User: The target is an antibiotic biosynthesis monooxygenase from Gammaproteobacteria.

Target sequence: MIKVLIERQIAEGLAHYYDCTIRRVIHSVNEAPGCLGGESLKETGNSHRRIILSKWDRLVDWQAWYASDERRRVLTEIGPLLESSERITILEAMH

Starting nanobody, numbered sequentially along the chain: QVQLVESGGGPVEAGGSLRLSCAASGRTFLKLNVAWFRQAPGKEREFLSVLSSDGTIVSIADSVKGRFTMSRDPAKITVYLQMNGLKPEDTAVYYCAAFSYRDDGPTNTLILSKDWGQGTQVTVSS

Computed backbone of the complex, before any changes:
């Protein structure tokens, strides 16, 4: 089992639109093979920073989603709303 | 590098139509996704729509759905925003931006034409 951390900075004035867009498209990610669920989080003190923490059964399941046309479509929808490139960190438990 | 120029704005009566253009000099533009935004004085920037490089409208804001659409003319290296049924609340400066994600494996690189220029003014009278 792995966790994937995604950090995004949203452009000025577009946070509400980003949040609505994510709510609409989240079902595609949740239906991806090997996706075990996730959270969409706001950074305390930074109203335009969003963090997604998701869990995946195997690294190969995440890699398949990462390379998918559906993910690229999601990126095309949210790309205009972002200030900069997203950061992706792949994590595993220490215990 | 992609330089974009918006044009086609102007005064129009309520219920009327306008077609805005987003033009670039390089054929690289044909491979980019293009988005339209608008901003009225004293308001936050509003996202309107995004057209994928393959010609598919990927997203459109509820406030303009059914009235606005996007298209592309590859021969003129131009993307259009067709605005129908215009209302006074559509009065704003309209901006385009182009972007893509680099498909090189472990990281996404967002490529944006980010120079928010003068835009094109649309003024809808009642």
């Amino acid at each position: 089992m792995i966790k994937v951390l995604i950090e995004r900075q949203i452009a000025e004035g577009l946070a509400h639109y980003y949040d609505c867009t994510i709510r609409r498209v989240i079902h595609s990610v949740n239906e991806a093979p090997g996706c075990l669920g996730g959270e969409s989080l706001k950074e305390t003190g930074n109203s335009h920073r969003r963090i997604i923490l998701s869990k995946w059964d195997r690294l190969v399941d995440w890699q398949a989603w990462y390379a998918s046309d559906e993910r690229r479509r999601v990126l095309t929808e949210i790309g205009p709303l972002l200030e900069s490139s997203e950061r992706i960190t792949i994590l595993e438990a220490m215990h | 590098q992609v330089q974009l120029v918006e044009s086609g704005g102007g005064p129009v009566e309520a219920g009327g139509s306008l077609r805005l253009s987003c033009a670039a000099s390089g054929r690289t533009f044909l491979k980019l996704n293009v988005a339209w935004f608008r901003q009225a004085p004293g308001k936050e920037r509003e996202f309107l729509s995004v057209l994928s490089s393959d010609g598919t409208i990927v997203s459109i804001a509820d406030s303009v759905k059914g009235r606005f659409t996007m298209s592309r003319d590859p021969a003129k290296i131009t993307v259009y925003l067709q605005m129908n049924g215009l209302k006074p609340e559509d009065t704003a400066v309209y901006y385009c931006a182009a972007f893509s994600y680099r498909d090189d494996g472990p990281t996404n690189t967002l490529i944006l034409s980010k120079d928010w220029g003068q835009g094109t003014q649309v003024t809808v009278s009642s």

All structures and binding effects here come from computation rather than measurement. What happens on changing the binder's alanine 35 to isoleucine?

Reply: This replacement is predicted to weaken binding greatly. Ala35, in CDR1, rests against the target's Pro80, whereas the isoleucine mutant has no reliably modelled placement. A branched side chain may be too bulky for the space beside that proline.

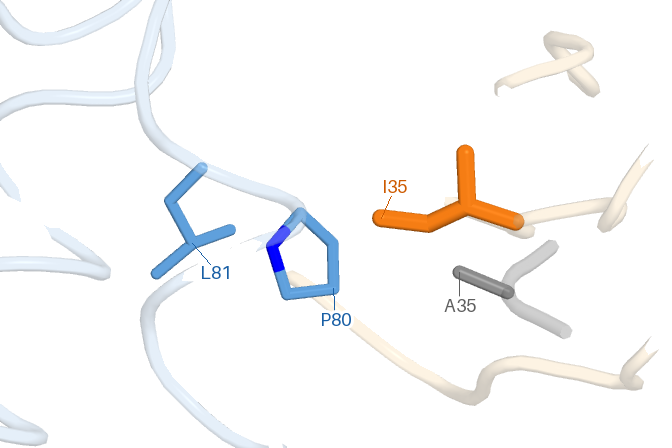
Alanine 35 to isoleucine near target Pro80 and Leu81, with the old side chain gray, the new one orange and target residues blue. Dashes in these pictures mark polar contacts in a single prediction; the discussion ignores those that don't recur across predictions.

User: What about tyrosine 101 to tryptophan?

Reply: The predicted effect is strongly positive. In CDR3, Tyr101 lies against target Leu75 and Gly79. Tryptophan keeps those contacts, reaches Leu82 and Glu86, and hydrogen bonds to the Leu75 backbone. Its larger ring system probably covers this surface better while supplying a well-placed NH donor. The binder's Asp103 also gains a hydrogen bond to target Tyr66. This mutant becomes the parent sequence.

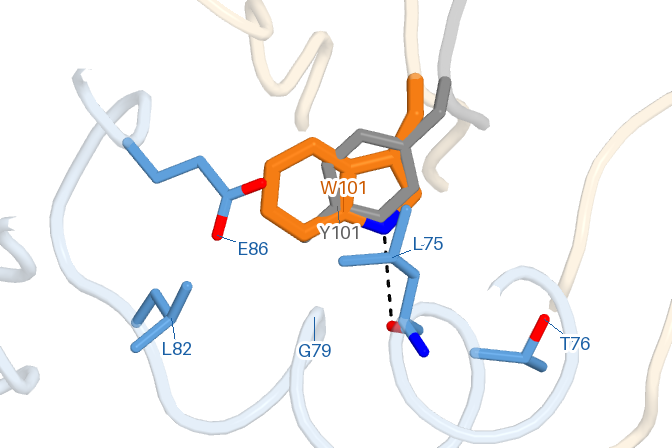
Tyrosine 101 to tryptophan, with target Leu75, Gly79, Leu82 and Glu86.

User: How does valine 50 to leucine fare together with phenylalanine 99 to arginine?

Reply: The pair ranks far worse than the parent sequence. Val50 in CDR2 touches target Pro80, and Phe99 in CDR3 covers Thr76, Gly79 and Pro80. The mutant's position on the target is uncertain. Leucine could crowd the proline and arginine could put a charge in a largely nonpolar contact, but their effects cannot be separated.

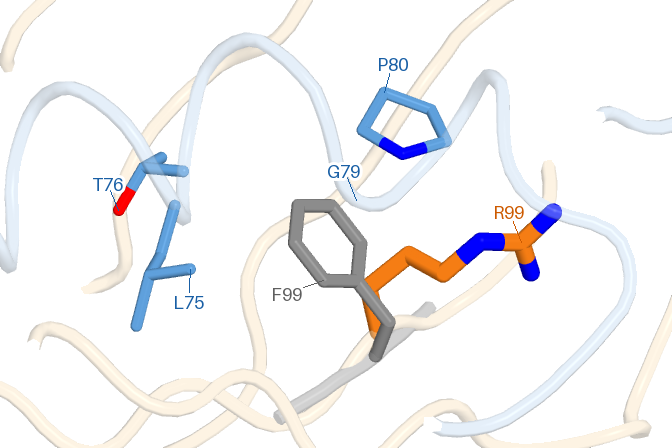
Phenylalanine 99 to arginine, laid onto the parent's pose near target Thr76, Gly79 and Pro80.

User: And threonine 107 to alanine?

Reply: It is predicted to be highly deleterious. Thr107 in CDR3 only grazes target Glu86. Alanine instead contacts target Tyr66, while the binder's Asp103 loses its hydrogen bond and packing with that tyrosine. This suggests that threonine helps hold the loop in shape.

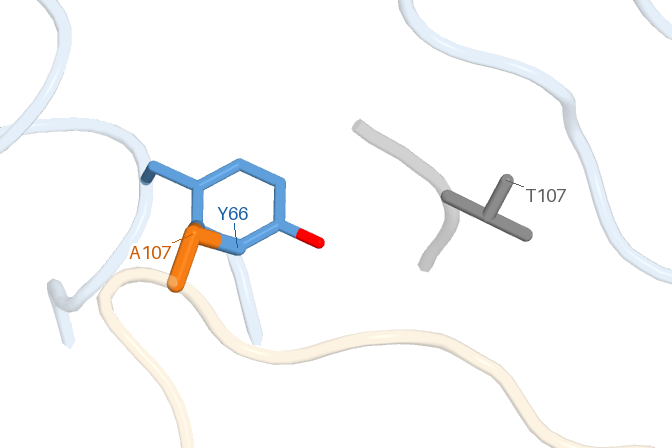
Threonine 107 to alanine near target Tyr66, with the parent laid onto the new pose.

User: What does phenylalanine 99 to glutamine do?

Reply: It is predicted to diminish binding sharply. The ring that covers target Thr76, Gly79 and Pro80 is gone, and no dependable binding arrangement emerges. A flexible, polar amide is probably a poor substitute for a flat hydrophobic face against this helical surface.

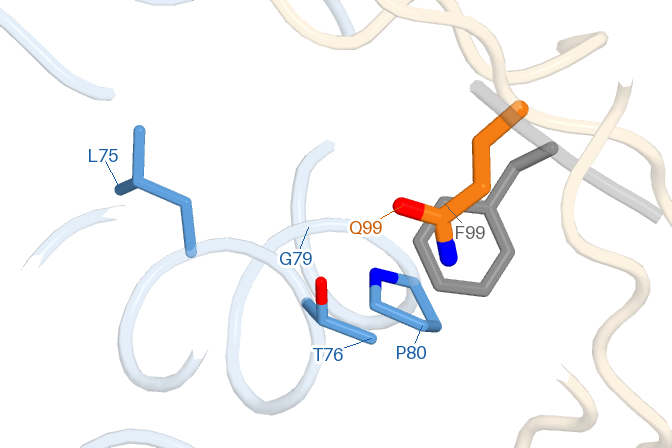
Phenylalanine 99 to glutamine, with target Leu75, Thr76, Gly79 and Pro80.

User: Suppose we combine asparagine 33 to arginine with aspartate 103 to isoleucine.

Reply: The predicted effect is strongly negative, and the nanobody docks differently. Asn33 in CDR1 touches target Thr76, whereas arginine contacts Ala11 and hydrogen bonds to the backbone of Pro80 and Leu82. In CDR3, isoleucine trades the aspartate's hydrogen bond with target Tyr66 for contact with Arg72 and Leu75. The new contacts apparently do not compensate for the old arrangement, though neither replacement can be singled out.

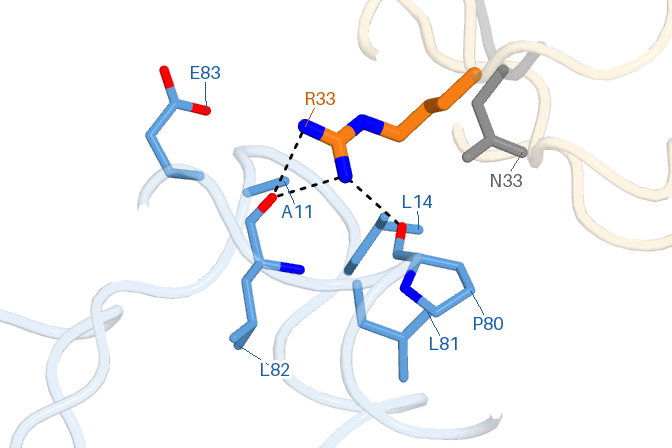
Asparagine 33 to arginine near target Ala11, Pro80 and Leu82, with the parent laid onto the new pose.

User: What about serine 52 to arginine plus leucine 110 to phenylalanine?

Reply: This mutant ranks much worse. Ser52 in CDR2 brushes target Thr76, and arginine finds no lasting partner. Leu110 in CDR3 contacts target Gly79 and Ser84, with a backbone hydrogen bond to Ser85; phenylalanine moves to Tyr66, Arg72 and Leu75. The binder's Asn108 gains a backbone hydrogen bond to Tyr66 and Leu112 reaches Gly79, but Asp103 stops nestling against Tyr66. The loop appears rearranged, although either replacement could cause the decline.

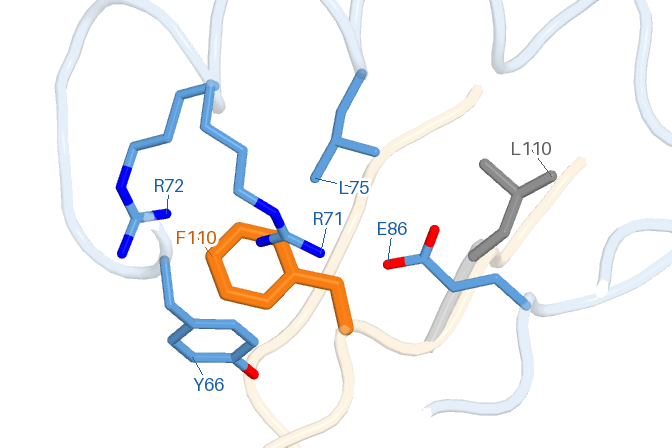
Leucine 110 to phenylalanine near target Tyr66, Arg72 and Leu75, with the parent laid onto the new pose.

User: How does threonine 109 to leucine compare?

Reply: It is predicted to weaken binding substantially. Thr109 in CDR3 has only marginal contact with target Ser85, yet the leucine mutant cannot be placed with confidence. So little contact does not explain the loss; threonine may support the loop's conformation.

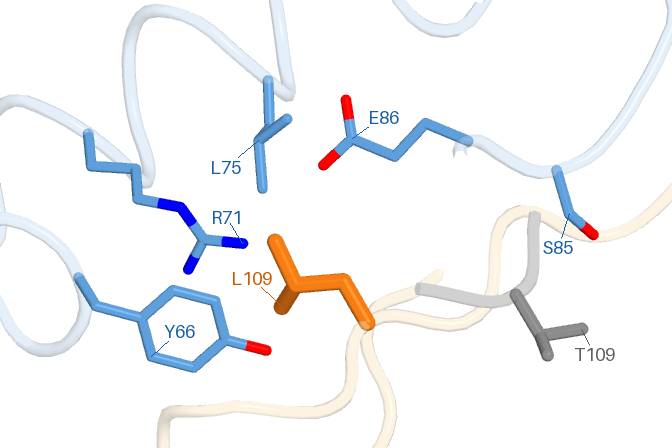
Threonine 109 to leucine, laid onto the parent's pose near target Ser85 and Glu86.

User: And phenylalanine 99 to serine?

Reply: Serine is predicted to be very deleterious, again leaving the docking uncertain. It is too small to replace the ring over target Thr76, Gly79 and Pro80. Together with the glutamine and arginine mutants, this suggests the position needs a sizeable hydrophobic surface.

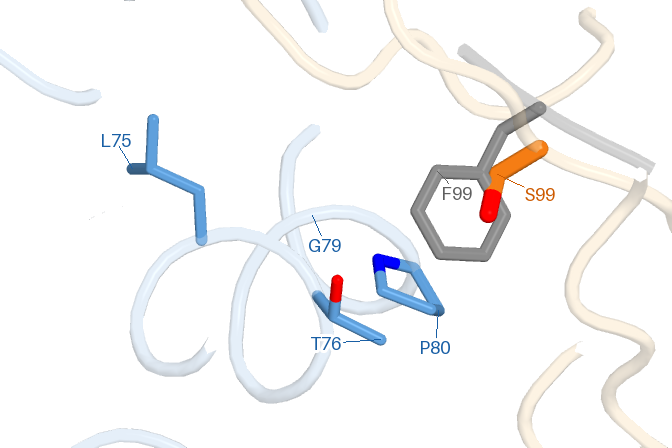
Phenylalanine 99 to serine, with target Leu75, Thr76, Gly79 and Pro80.

User: What happens with leucine 110 to tyrosine?

Reply: This is predicted to be neutral, so the parent sequence stays. Tyrosine leaves the leucine's partners, target Gly79, Ser84 and Ser85, to contact Tyr66 and Arg71, with a backbone hydrogen bond to Tyr66. The binder's Asp103 loses its own contacts with Tyr66, so gains and losses may cancel. An aromatic ring is therefore not necessarily harmful here.

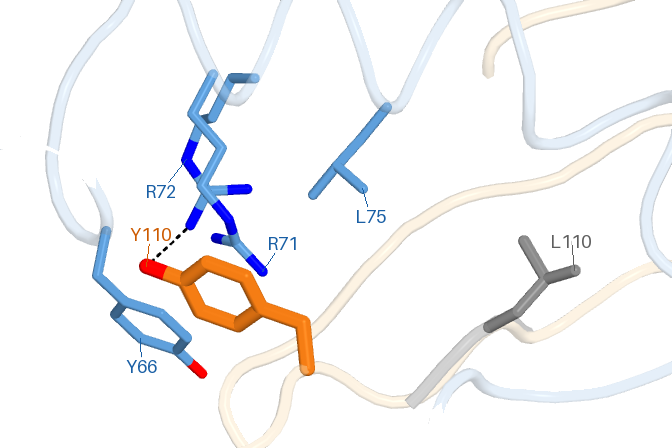
Leucine 110 to tyrosine near target Tyr66 and Arg71, with the parent laid onto the new pose.

User: What about asparagine 33 to glycine?

Reply: The predicted effect is negative. Removing the side chain removes its contact with target Thr76, and the binder's Asp103 no longer rests against target Tyr66. Glycine may also loosen CDR1.

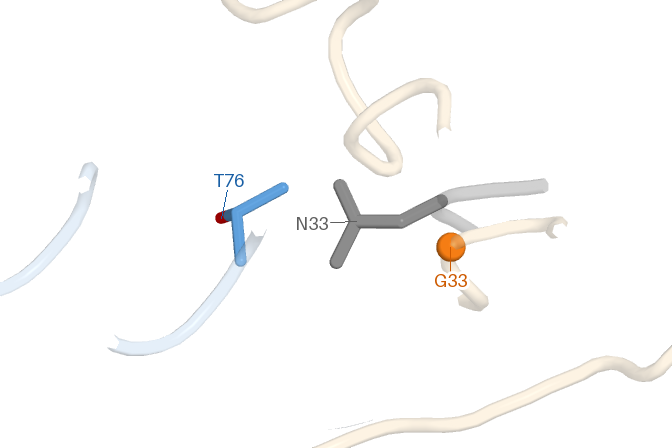
Asparagine 33 to glycine beside target Thr76.

User: And valine 58 to alanine?

Reply: It is predicted to boost binding, and this mutant becomes the parent sequence. Val58 in CDR2 touches target Thr76 and Glu77, while alanine has no persistent contact. However, the neighboring Ile57 now lies against target Arg72, Arg73 and Thr76, even as the binder's Asn33 loses Thr76. The smaller side chain plausibly lets CDR2 settle differently along the helix.

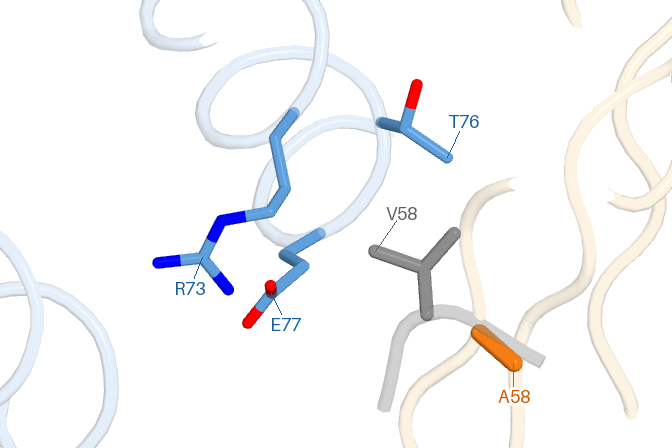
Valine 58 to alanine, with target Arg73, Thr76 and Glu77.

User: How does tryptophan 101 to phenylalanine fare?

Reply: It ranks far worse. Phenylalanine still touches target Leu75, but loses Gly79, Leu82 and the hydrogen bond to the Leu75 backbone. In CDR2, Asp54 loses a salt bridge with target Arg72, and Ile57 loses Arg72 and Arg73. With tyrosine also ranking below tryptophan, both the indole's size and its NH seem to matter.

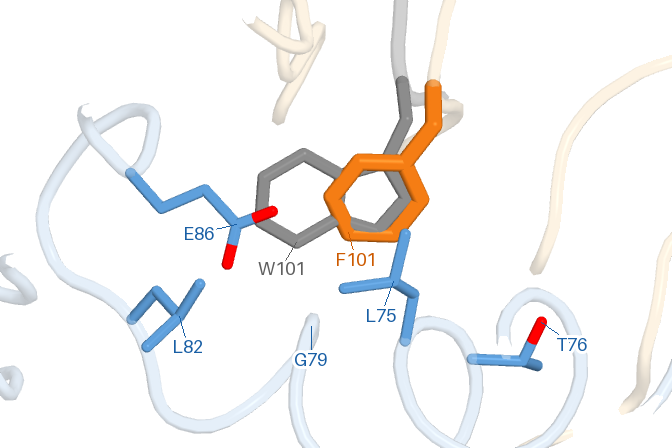
Tryptophan 101 to phenylalanine, with target Leu75, Gly79, Leu82 and Glu86.

User: What does glycine 105 to aspartate do?

Reply: It is predicted to diminish binding greatly. Neither residue at this CDR3 position consistently touches the target in this comparison, but the pose shifts. The binder's Asp54 loses its salt bridge to target Arg72, and Ile57 separates from Arg72 and Arg73. Glycine may permit a backbone turn that aspartate disfavors.

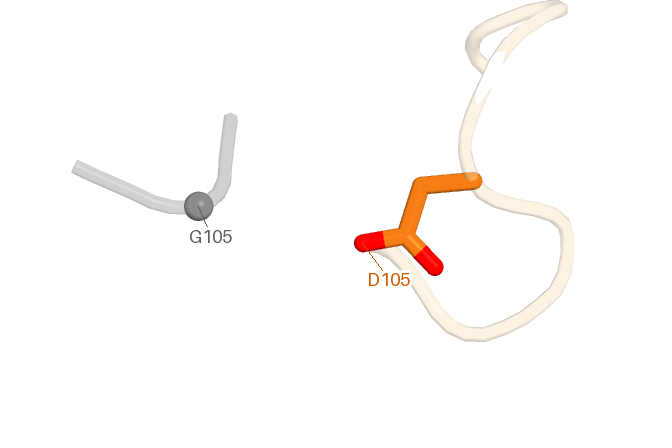
Glycine 105 to aspartate, with the parent laid onto the new pose and no target residue close enough to draw.

User: And serine 113 to aspartate?

Reply: The predicted effect is neutral, and the replacement is not kept. Neither side chain at this CDR3 position engages the target steadily. The binder's Asp103 loses some contact with target Tyr66, at no evident cost.

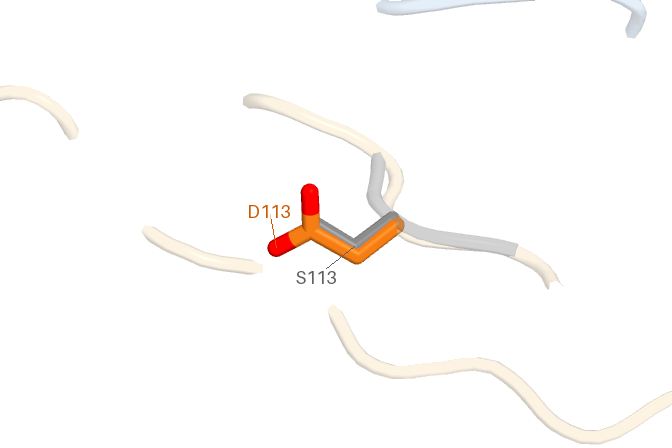
Serine 113 to aspartate, with no target residue close enough to draw.

User: What about leucine 32 to tyrosine?

Reply: It ranks about level with the parent sequence, which is retained. This CDR1 position makes no stable target contact with either residue, which probably explains the tolerance.

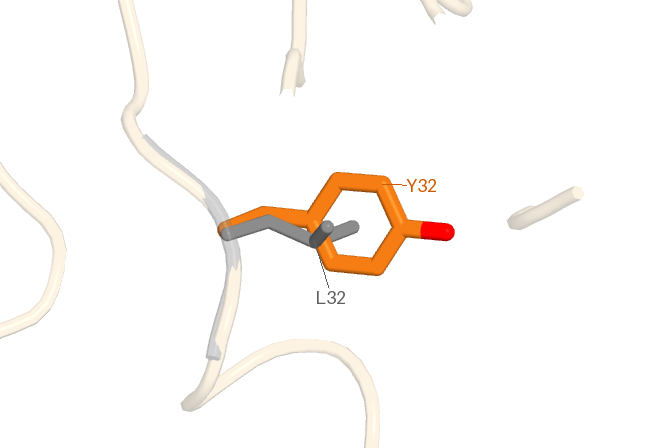
Leucine 32 to tyrosine, with no target residue close enough to draw.

User: What if leucine 32 to tyrosine comes with leucine 110 to asparagine?

Reply: The combination is predicted to strengthen binding, and both replacements enter the parent sequence. Tyr32 remains clear of the target. In the preceding parent, Leu110 touches target Leu75 and Glu86 and pairs its backbone with that of Glu86. Asparagine gives up Leu75 but keeps the Glu86 interactions and adds a side-chain hydrogen bond to it. The binder's Trp101 also regains contact with Glu86. Since Tyr32 alone is predicted to be neutral, the short polar amide beside this acidic residue is the likely source of the gain.

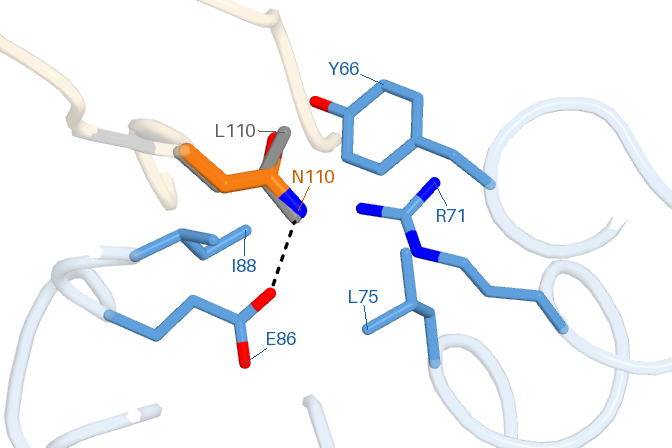
Leucine 110 to asparagine, with target Leu75, Glu86 and Ile88.

User: How about asparagine 108 to isoleucine with asparagine 110 to glutamine?

Reply: Together they are predicted to be deleterious. In CDR3, Asn108 and Asn110 form backbone hydrogen bonds with the target strand at Ile88 and Glu86, respectively. Isoleucine only skims that region, and glutamine merely brushes Ser85. The binder's Trp101 also loses target Glu86, and Leu112 loses Leu82 and Ser84. The loop seems to peel away from the strand, though either replacement could be responsible.

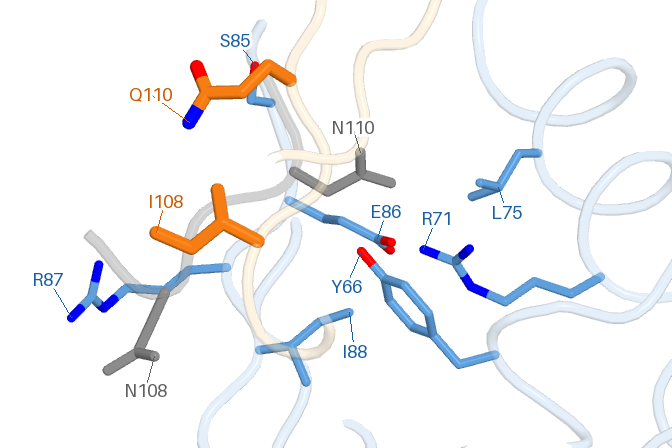
Asparagine 108 to isoleucine and asparagine 110 to glutamine, near target Ser85, Glu86, Arg87 and Ile88.

User: And alanine 35 to serine?

Reply: It is predicted to be neutral, so alanine stays. Serine preserves the contact with target Pro80. Set beside the isoleucine result, this suggests that small size matters more here than strict hydrophobicity.

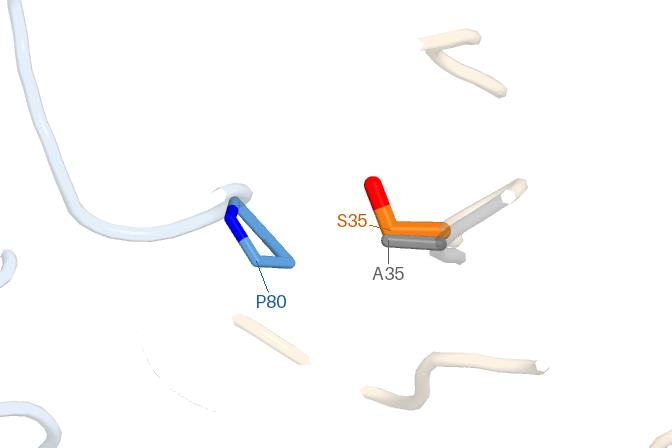
Alanine 35 to serine beside target Pro80.

User: Which design ranks best overall?

Reply: The best carries leucine 32 to tyrosine, valine 58 to alanine, tyrosine 101 to tryptophan and leucine 110 to asparagine. It ranks far better than the starting nanobody, with a confidently predicted interface.

Its sequence is: QVQLVESGGGPVEAGGSLRLSCAASGRTFLKYNVAWFRQAPGKEREFLSVLSSDGTIASIADSVKGRFTMSRDPAKITVYLQMNGLKPEDTAVYYCAAFSWRDDGPTNTNILSKDWGQGTQVTVSS

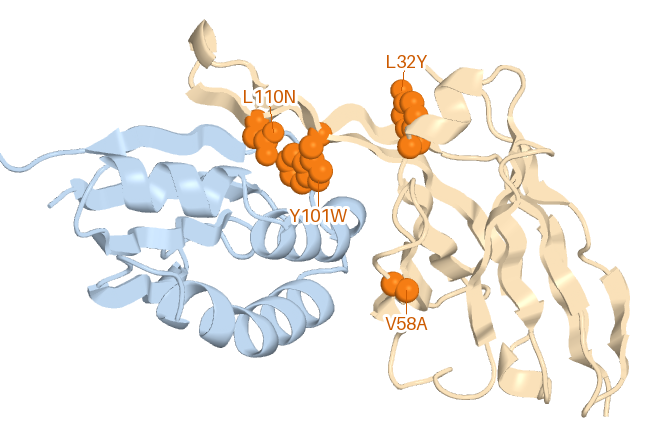
The final complex, with the target pale blue, the binder pale orange and the side chains that differ from the start as orange spheres.

User: What does this target want from a binder?

Reply: The predictions favor a close, mostly nonpolar fit around target Pro80, provided by the binder's Ala35, Val50, Phe99 and framework residues Phe37 and Phe47. Position 35 suits a small side chain and position 99 a hydrophobic ring. At 101 they favor tryptophan, which spans target Leu75, Gly79, Leu82 and Glu86 and hydrogen bonds to the Leu75 backbone.

In CDR2, they favor alanine over valine at 58, with Ile57 along the target helix and Asp54 paired with target Arg72. In CDR3, the binder's Thr107, Asn108 and Asn110 make backbone hydrogen bonds with the target strand from Glu86 to Ile88, and a short amide suits position 110. The binder's Asp103 bonds to target Tyr66, while Leu112 and Lys114 hold the stretch around target Leu82.

The predictions argue against bulk at binder position 35, polar residues at 99, smaller rings at 101 and glycine at 33. They also favor keeping Gly105, Thr107 and Thr109, which may shape CDR3 even where their side chains offer the target little contact.